Client: A glutamine on a helix of my target, a phage tail assembly protein, reaches out to the backbone of a 63-residue minibinder.

The target sequence is: MEFKTKSGKKVVFKDVSIDEKDMLLDSTEYTYKEDGKTIDSLVMANSTITKWIRTGLDGDTSDEFLKTLSMGDRTDIFLALQEYILVGEEKASK

The starting binder is: DQLNTAKASTIDEILEAVRKEGLTSIKDIFYFVMRYIREHSEDPDARLFLAPIAREVHAAVQN

Predicted complex (target, then binder):
């Protein structure tokens, strides 16, 4: 799927495997407070954002390409990837 | 001061609201969480956690 950031950067999303989807979601963790329901911190690691981008994009994901992306571009791609990967077509693997 | 107080309220409120609306699919929950954070969050970076929040809420609704 083609996606275009607000700044006009064009990328293509690939269909990730079930294992890649699980890895991305499992690695995007936050901690809970003592109540076990409340998120303790909302600091997103830049390495997590990069992991989603490298895993979810088709084509060029080299460091050279990633350096061309502003923080706004990376955020746009990351948010769109979350929707595409999480909400897109799911296969039941029970 | 205490940002985590606002976050605590948001997660519990999202789950309660999702249950009241009867949302069960990950698609419906994801877009509900996105809208809720946009309307109620003072922290613009909270939307970076949409996928893990939506997965957590979806899992809670299934049980």
């Amino acid at each position: 799927m083609e996606f275009k950031t607000k700044s006009g950067k064009k990328v293509v999303f690939k269909d990730v495997s079930i294992d890649e989807k699980d890895m991305l979601l499992d690695s995007t963790e936050y901690t809970y407070k003592e109540d076990g329901k409340t998120i303790d911190s909302l600091v997103m690691a830049n390495s997590t954002i990069t992991k989603w981008i490298r895993t979810g994009l088709d084509g060029d994901t080299s460091d050279e390409f990633l350096k061309t992306l502003s923080m706004g571009d990376r955020t746009d791609i990351f948010l769109a990837l979350q929707e595409y990967i999480l909400v897109g077509e799911e296969k039941a693997s029970k | 001061d205490q940002l985590n107080t606002a976050k605590a309220s948001t997660i519990d409120e999202i789950l309660e609201a999702v249950r009241k609306e009867g949302l069960t699919s990950i698609k419906d929950i994801f877009y509900f969480v996105m809208r809720y954070i946009r309307e109620h969050s003072e922290d613009p970076d909270a939307r970076l956690f949409l996928a893990p929040i939506a997965r957590e809420v979806h899992a809670a609704v299934q049980n």

How do they meet?

Consultant: Every structure and outcome here is computed, with binding judged from modelled complexes rather than measured. That glutamine, target Q82, hydrogen-bonds to the backbone of binder L48 and A51. Binder F30 lies against the same helix, while binder F49 covers target L42, V43 and M44 on a strand. The best design so far serves as the template for each variant.

Client: What does A8→F do in the binder's first helix?

Consultant: It brings a predicted gain and is kept. Alanine has no lasting contact, whereas F8 rests on target L42 and makes a backbone hydrogen bond with target D40. Binder K7 also gains a salt bridge to D40, and the binder's L50 backbone bonds to target Q82. Covering the leucine probably steadies this edge.

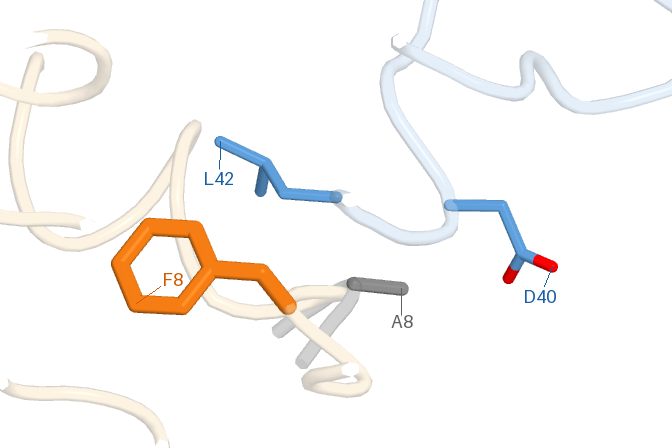
A8→F beside target D40 and L42, with the old side chain gray, the new one orange and target residues blue. These views use one predicted model apiece and draw its polar contacts as dashes; the text counts only contacts that most of the models share.

Client: And R47→E/F49→P in the third helix?

Consultant: A large predicted loss. In the template, R47 touches target L79, and F49 touches target T28 and the strand; the variant cannot be placed reliably. Proline may disturb the helix and forfeit aromatic packing, but the charge reversal could also matter.

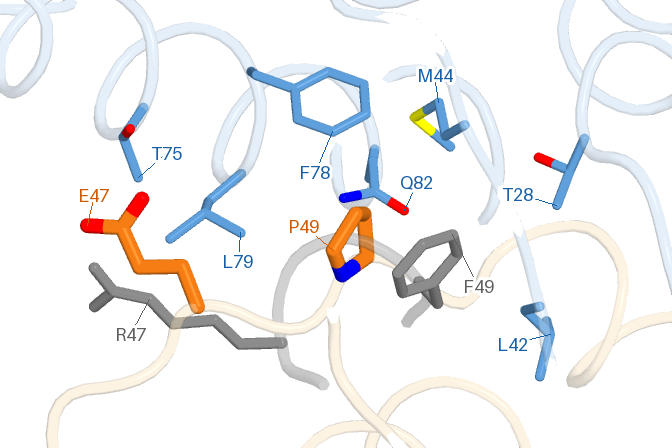
R47→E/F49→P near target T28, L42, M44 and L79.

Client: What about N4→D/F30→M?

Consultant: It ranks far lower, with no dependable binding arrangement. N4, on the binder's strand, normally hydrogen-bonds to target M44 and N46; F30, on the second helix, covers target Q82, E83, L86 and V87. Either the added charge or the missing ring could be responsible.

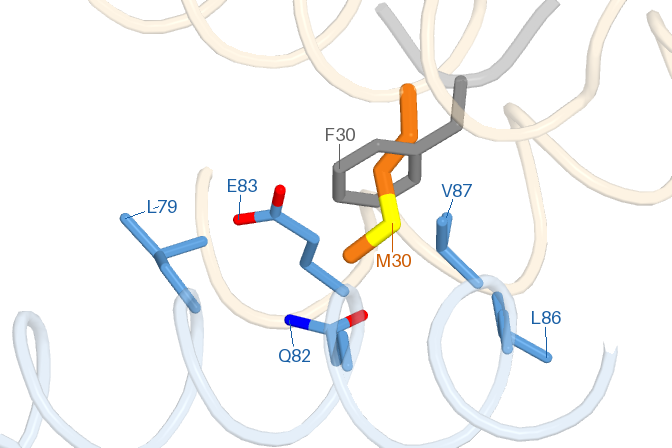
F30→M facing target Q82, E83, L86 and V87.

Client: How does E56→L fare, in the third helix?

Consultant: Predicted binding is much weaker. Glutamate lies against target Y30 and I39, but leucine finds no steady partner, and binder I53 loses target L42. Here the added hydrophobic surface apparently goes unused.

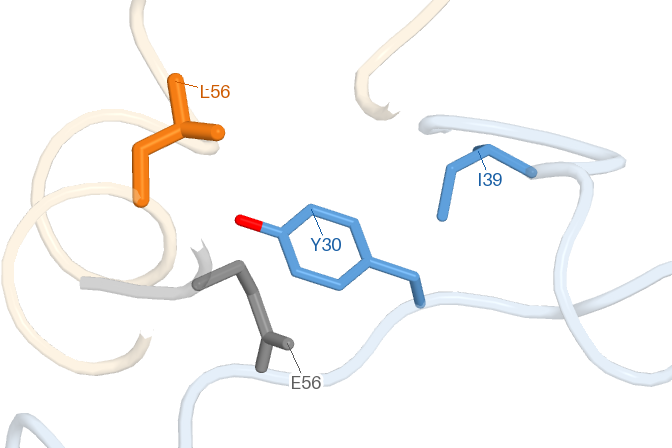
E56→L with target Y30 and I39.

Client: And I11→K/F30→Y?

Consultant: This is predicted to bind far worse, and its placement is uncertain. Lysine puts a charge where the first helix meets target I39, and tyrosine adds a hydroxyl against the target helix. Either might spoil close packing.

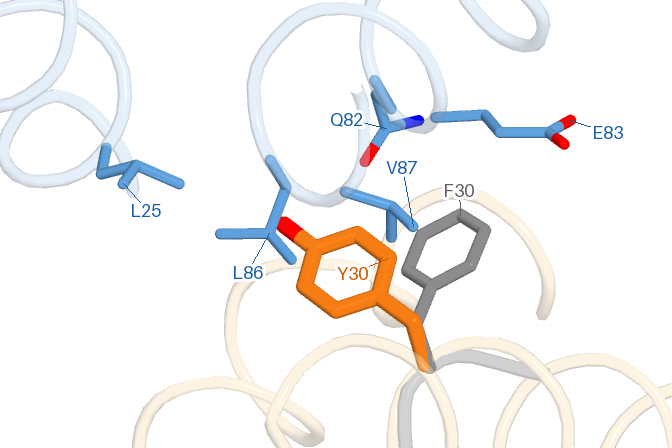
F30→Y among target Q82, E83, L86 and V87.

Client: What happens with A6→V/E56→L?

Consultant: It ranks higher and becomes the template. Position 6, on the binder's strand, keeps its backbone bond to target L42. L56 trades target Y30 and I39 for L42, which binder I11 also reaches as I53 lets go. Since E56→L alone ranks far lower, valine makes the difference in this pairing, perhaps because branched side chains favor strands.

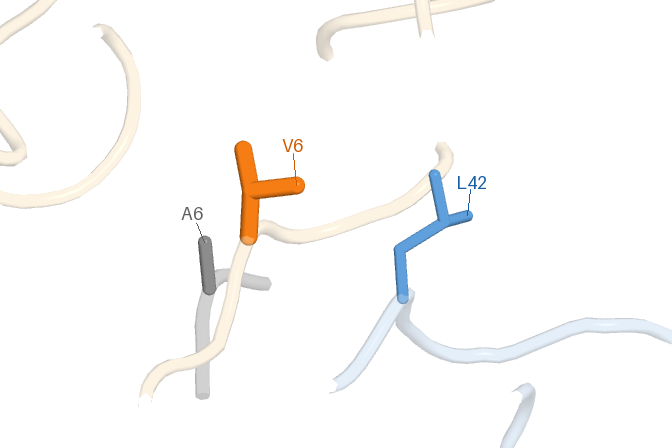
A6→V next to target L42.

Client: And I11→V?

Consultant: Predicted binding is stronger, so V11 stays. It only grazes target L42, where isoleucine sits firmly, but binder V6 now settles against that leucine. Binder F49 loses target T28. The smaller side chain may let its neighbors fit better.

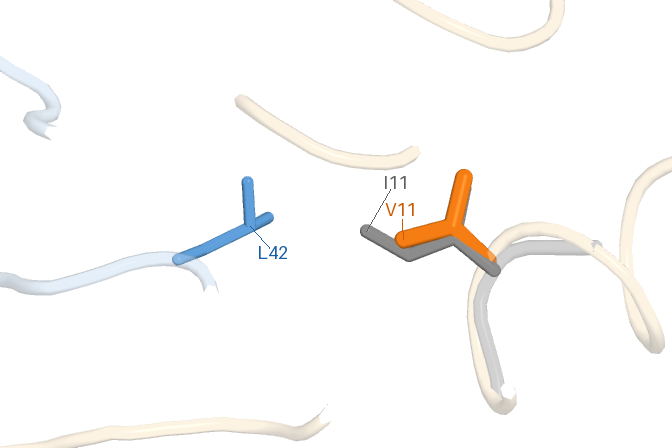
I11→V beside target L42.

Client: What about Q2→M, in the binder's opening loop?

Consultant: It ranks far lower. Q2 pairs its backbone with target N46, and the variant has no trustworthy placement. Methionine could make the same bond, so the contacts don't explain this.

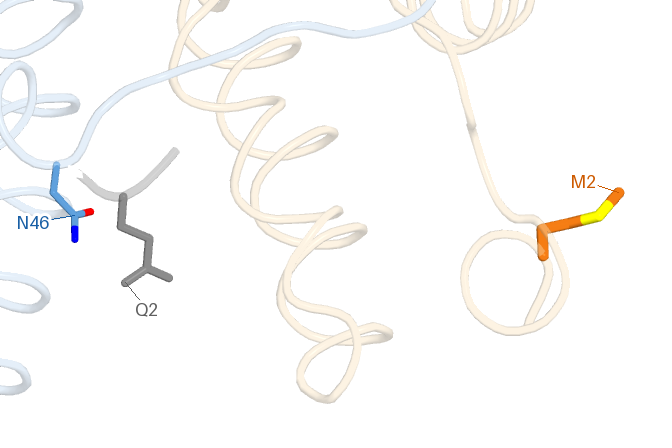
Q2→M near target N46.

Client: How about N4→F?

Consultant: Predicted binding is essentially unchanged, and the template keeps N4. Backbone pairing with target M44 survives, while asparagine's other hydrogen bonds give way to ring contacts with target N46 and I49. The trade appears even.

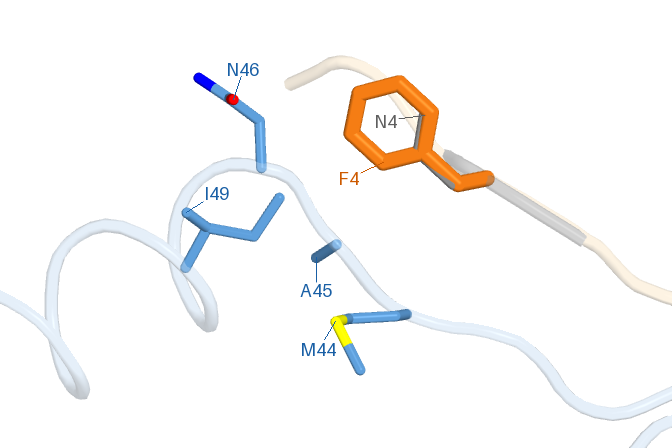
N4→F with target M44, A45, N46 and I49.

Client: And V6→R/F8→M/A51→E?

Consultant: The predicted loss is large, leaving no convincing complex. Binder V6 and F8 normally cover target L42, and A51, in the third helix, sits against target Q82. Long charged side chains may suit neither spot, though no single swap can be blamed.

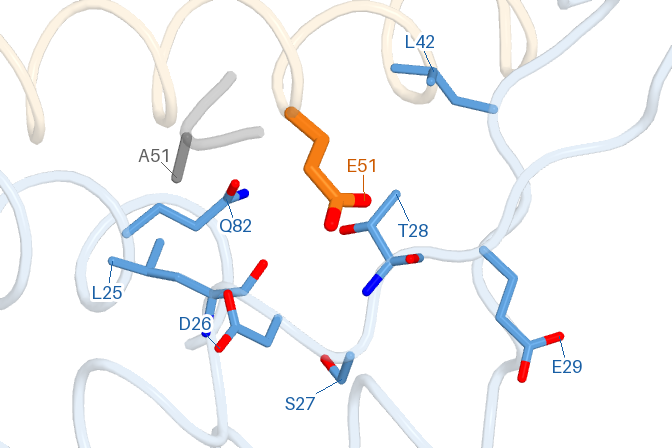
A51→E near target L25, D26, T28 and Q82.

Client: What does F30→L/F49→N do?

Consultant: It is predicted to bind much worse, without a reliable position on the target. It removes both the ring on the target helix and the ring on the target strand. Smaller or polar replacements probably cover too little, but their effects aren't separated.

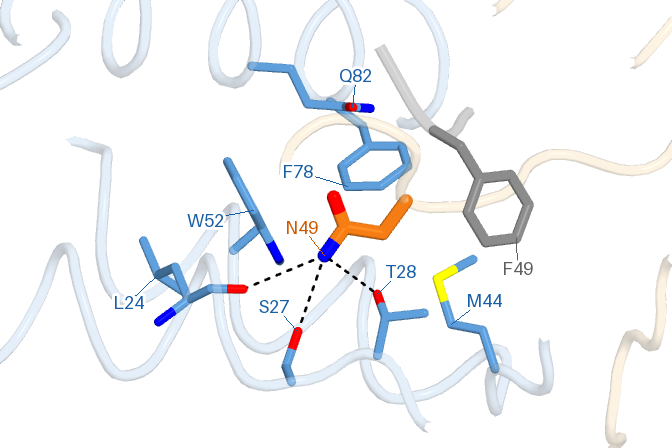
F49→N amid target T28, M44, W52 and F78.

Client: And I26→Y, in the second helix?

Consultant: Predicted binding is far weaker. Isoleucine leans on target L86; with tyrosine, no clear docking emerges. The larger, polar-tipped ring may not fit there.

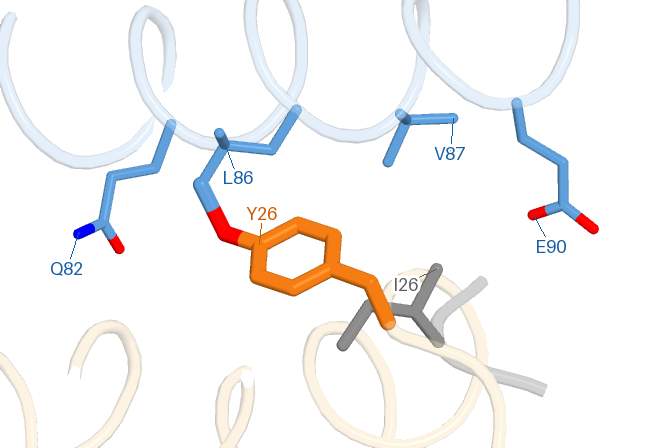
I26→Y near target Q82, L86, V87 and E90.

Client: What of K7→Q, on the binder's strand?

Consultant: It ranks about level, so K7 remains. The salt bridge to target D40 gives way to glancing contact with D40 and S41, suggesting that the charge pair adds little.

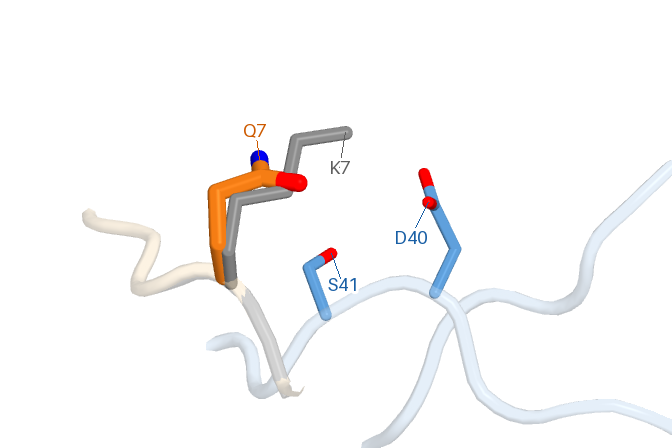
K7→Q beside target D40 and S41.

Client: And R47→Y?

Consultant: There is no real predicted change, and the template stands. Both side chains lie on target L79, so arginine's hydrocarbon stem and tyrosine's ring seem to serve equally.

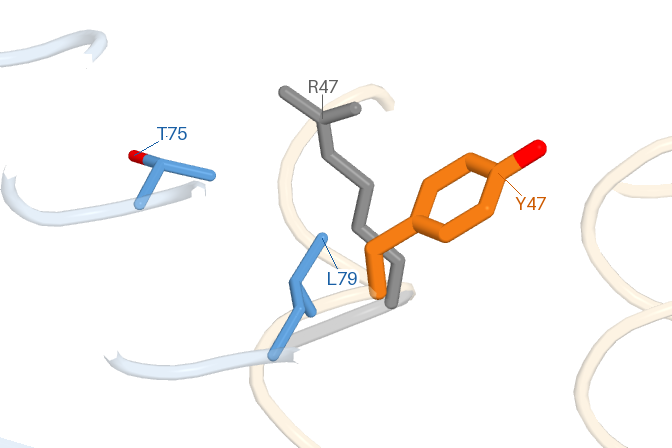
R47→Y with target T75 and L79.

Client: How does Q2→M/E13→A/Q62→N fare?

Consultant: It is predicted to bind better, and all three swaps carry forward. M2 retains the backbone bond to target N46. Binder positions 13 and 62, in the first and third helices, have no steady target contact before or after. Given the loss with Q2→M alone, one or both must matter here, but the contacts don't show how.

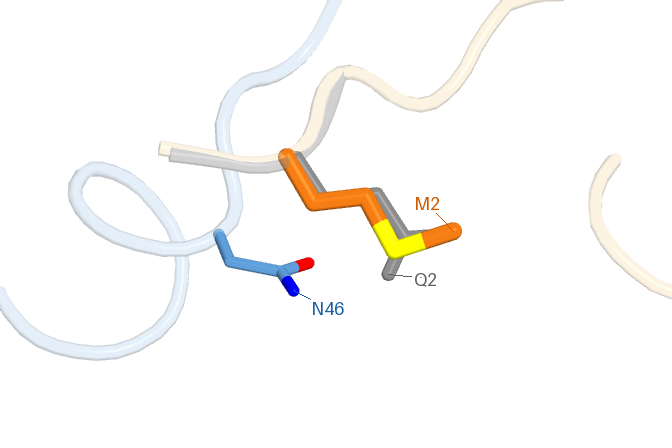
Q2→M alongside target N46.

Client: What about V6→Y?

Consultant: That gives a predicted loss. Tyrosine keeps both the backbone bond and the packing with target L42, while binder N4 and L48 add contacts with target M44 and I49, respectively. The contacts leave the loss unexplained; compact valine may simply fit better.

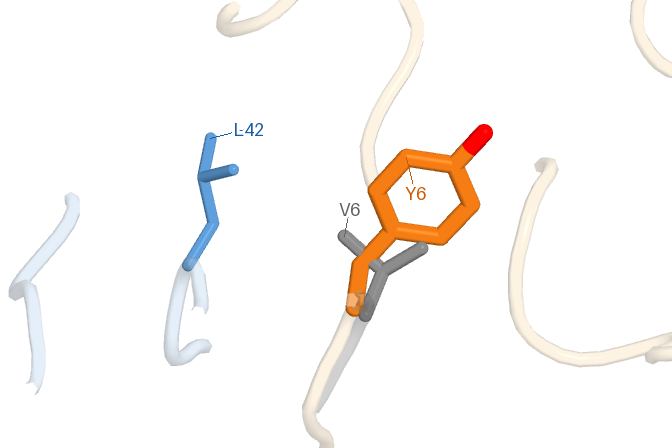
V6→Y against target L42.

Client: And V6→Q/V11→A/I26→V?

Consultant: It ranks lower. Binder positions 6 and 11 both lose their side-chain contact with target L42, though Q6 keeps the backbone bond. V26 still reaches target L86, and binder D1 loses its bond to target N46. Uncovering L42 is a plausible cause, but no swap is isolated.

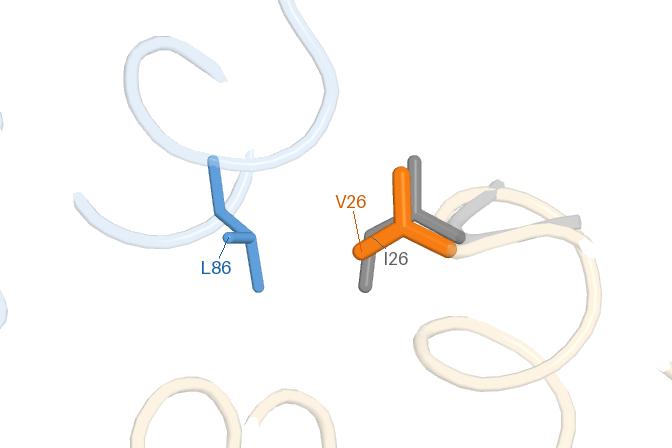
I26→V beside target L86.

Client: Which design comes out best overall?

Consultant: The one carrying Q2→M/A6→V/A8→F/I11→V/E13→A/E56→L/Q62→N. It is predicted to bind far better than the start, with a confidently modelled interface.

Its sequence is: DMLNTVKFSTVDAILEAVRKEGLTSIKDIFYFVMRYIREHSEDPDARLFLAPIARLVHAAVNN

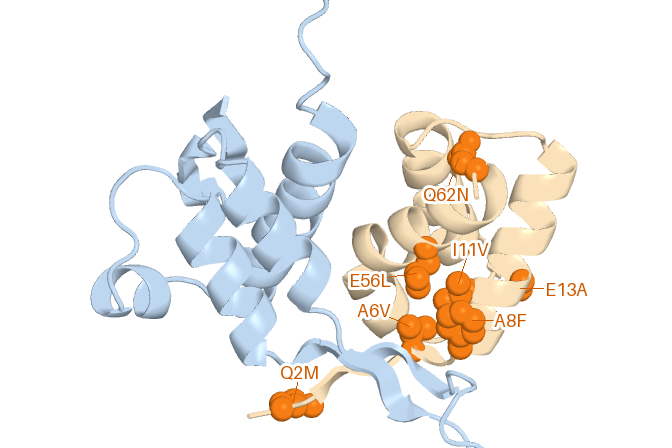
The final complex, with the target pale blue, the binder pale orange and side chains that differ from the start as orange spheres.

Client: So what does this target want from a binder?

Consultant: The predictions favor backbone pairing along target D40 to N46, with a hydrophobic cluster around target L42: an aromatic at binder position 8, compact valines at 6 and 11, and F49 and L56 alongside. On the target helix, they favor keeping binder I26 and F30 against L86, and small A51 beside Q82, which bonds to the binder's backbone. Binder positions 4, 7 and 47 tolerate the single swaps tried.

They disfavor tyrosine at binder position 6 or 26, and combinations that replace F30 or F49 or put charges in packed positions. L56 and M2 are favored only with their accompanying swaps, so judge each in the context of the whole design.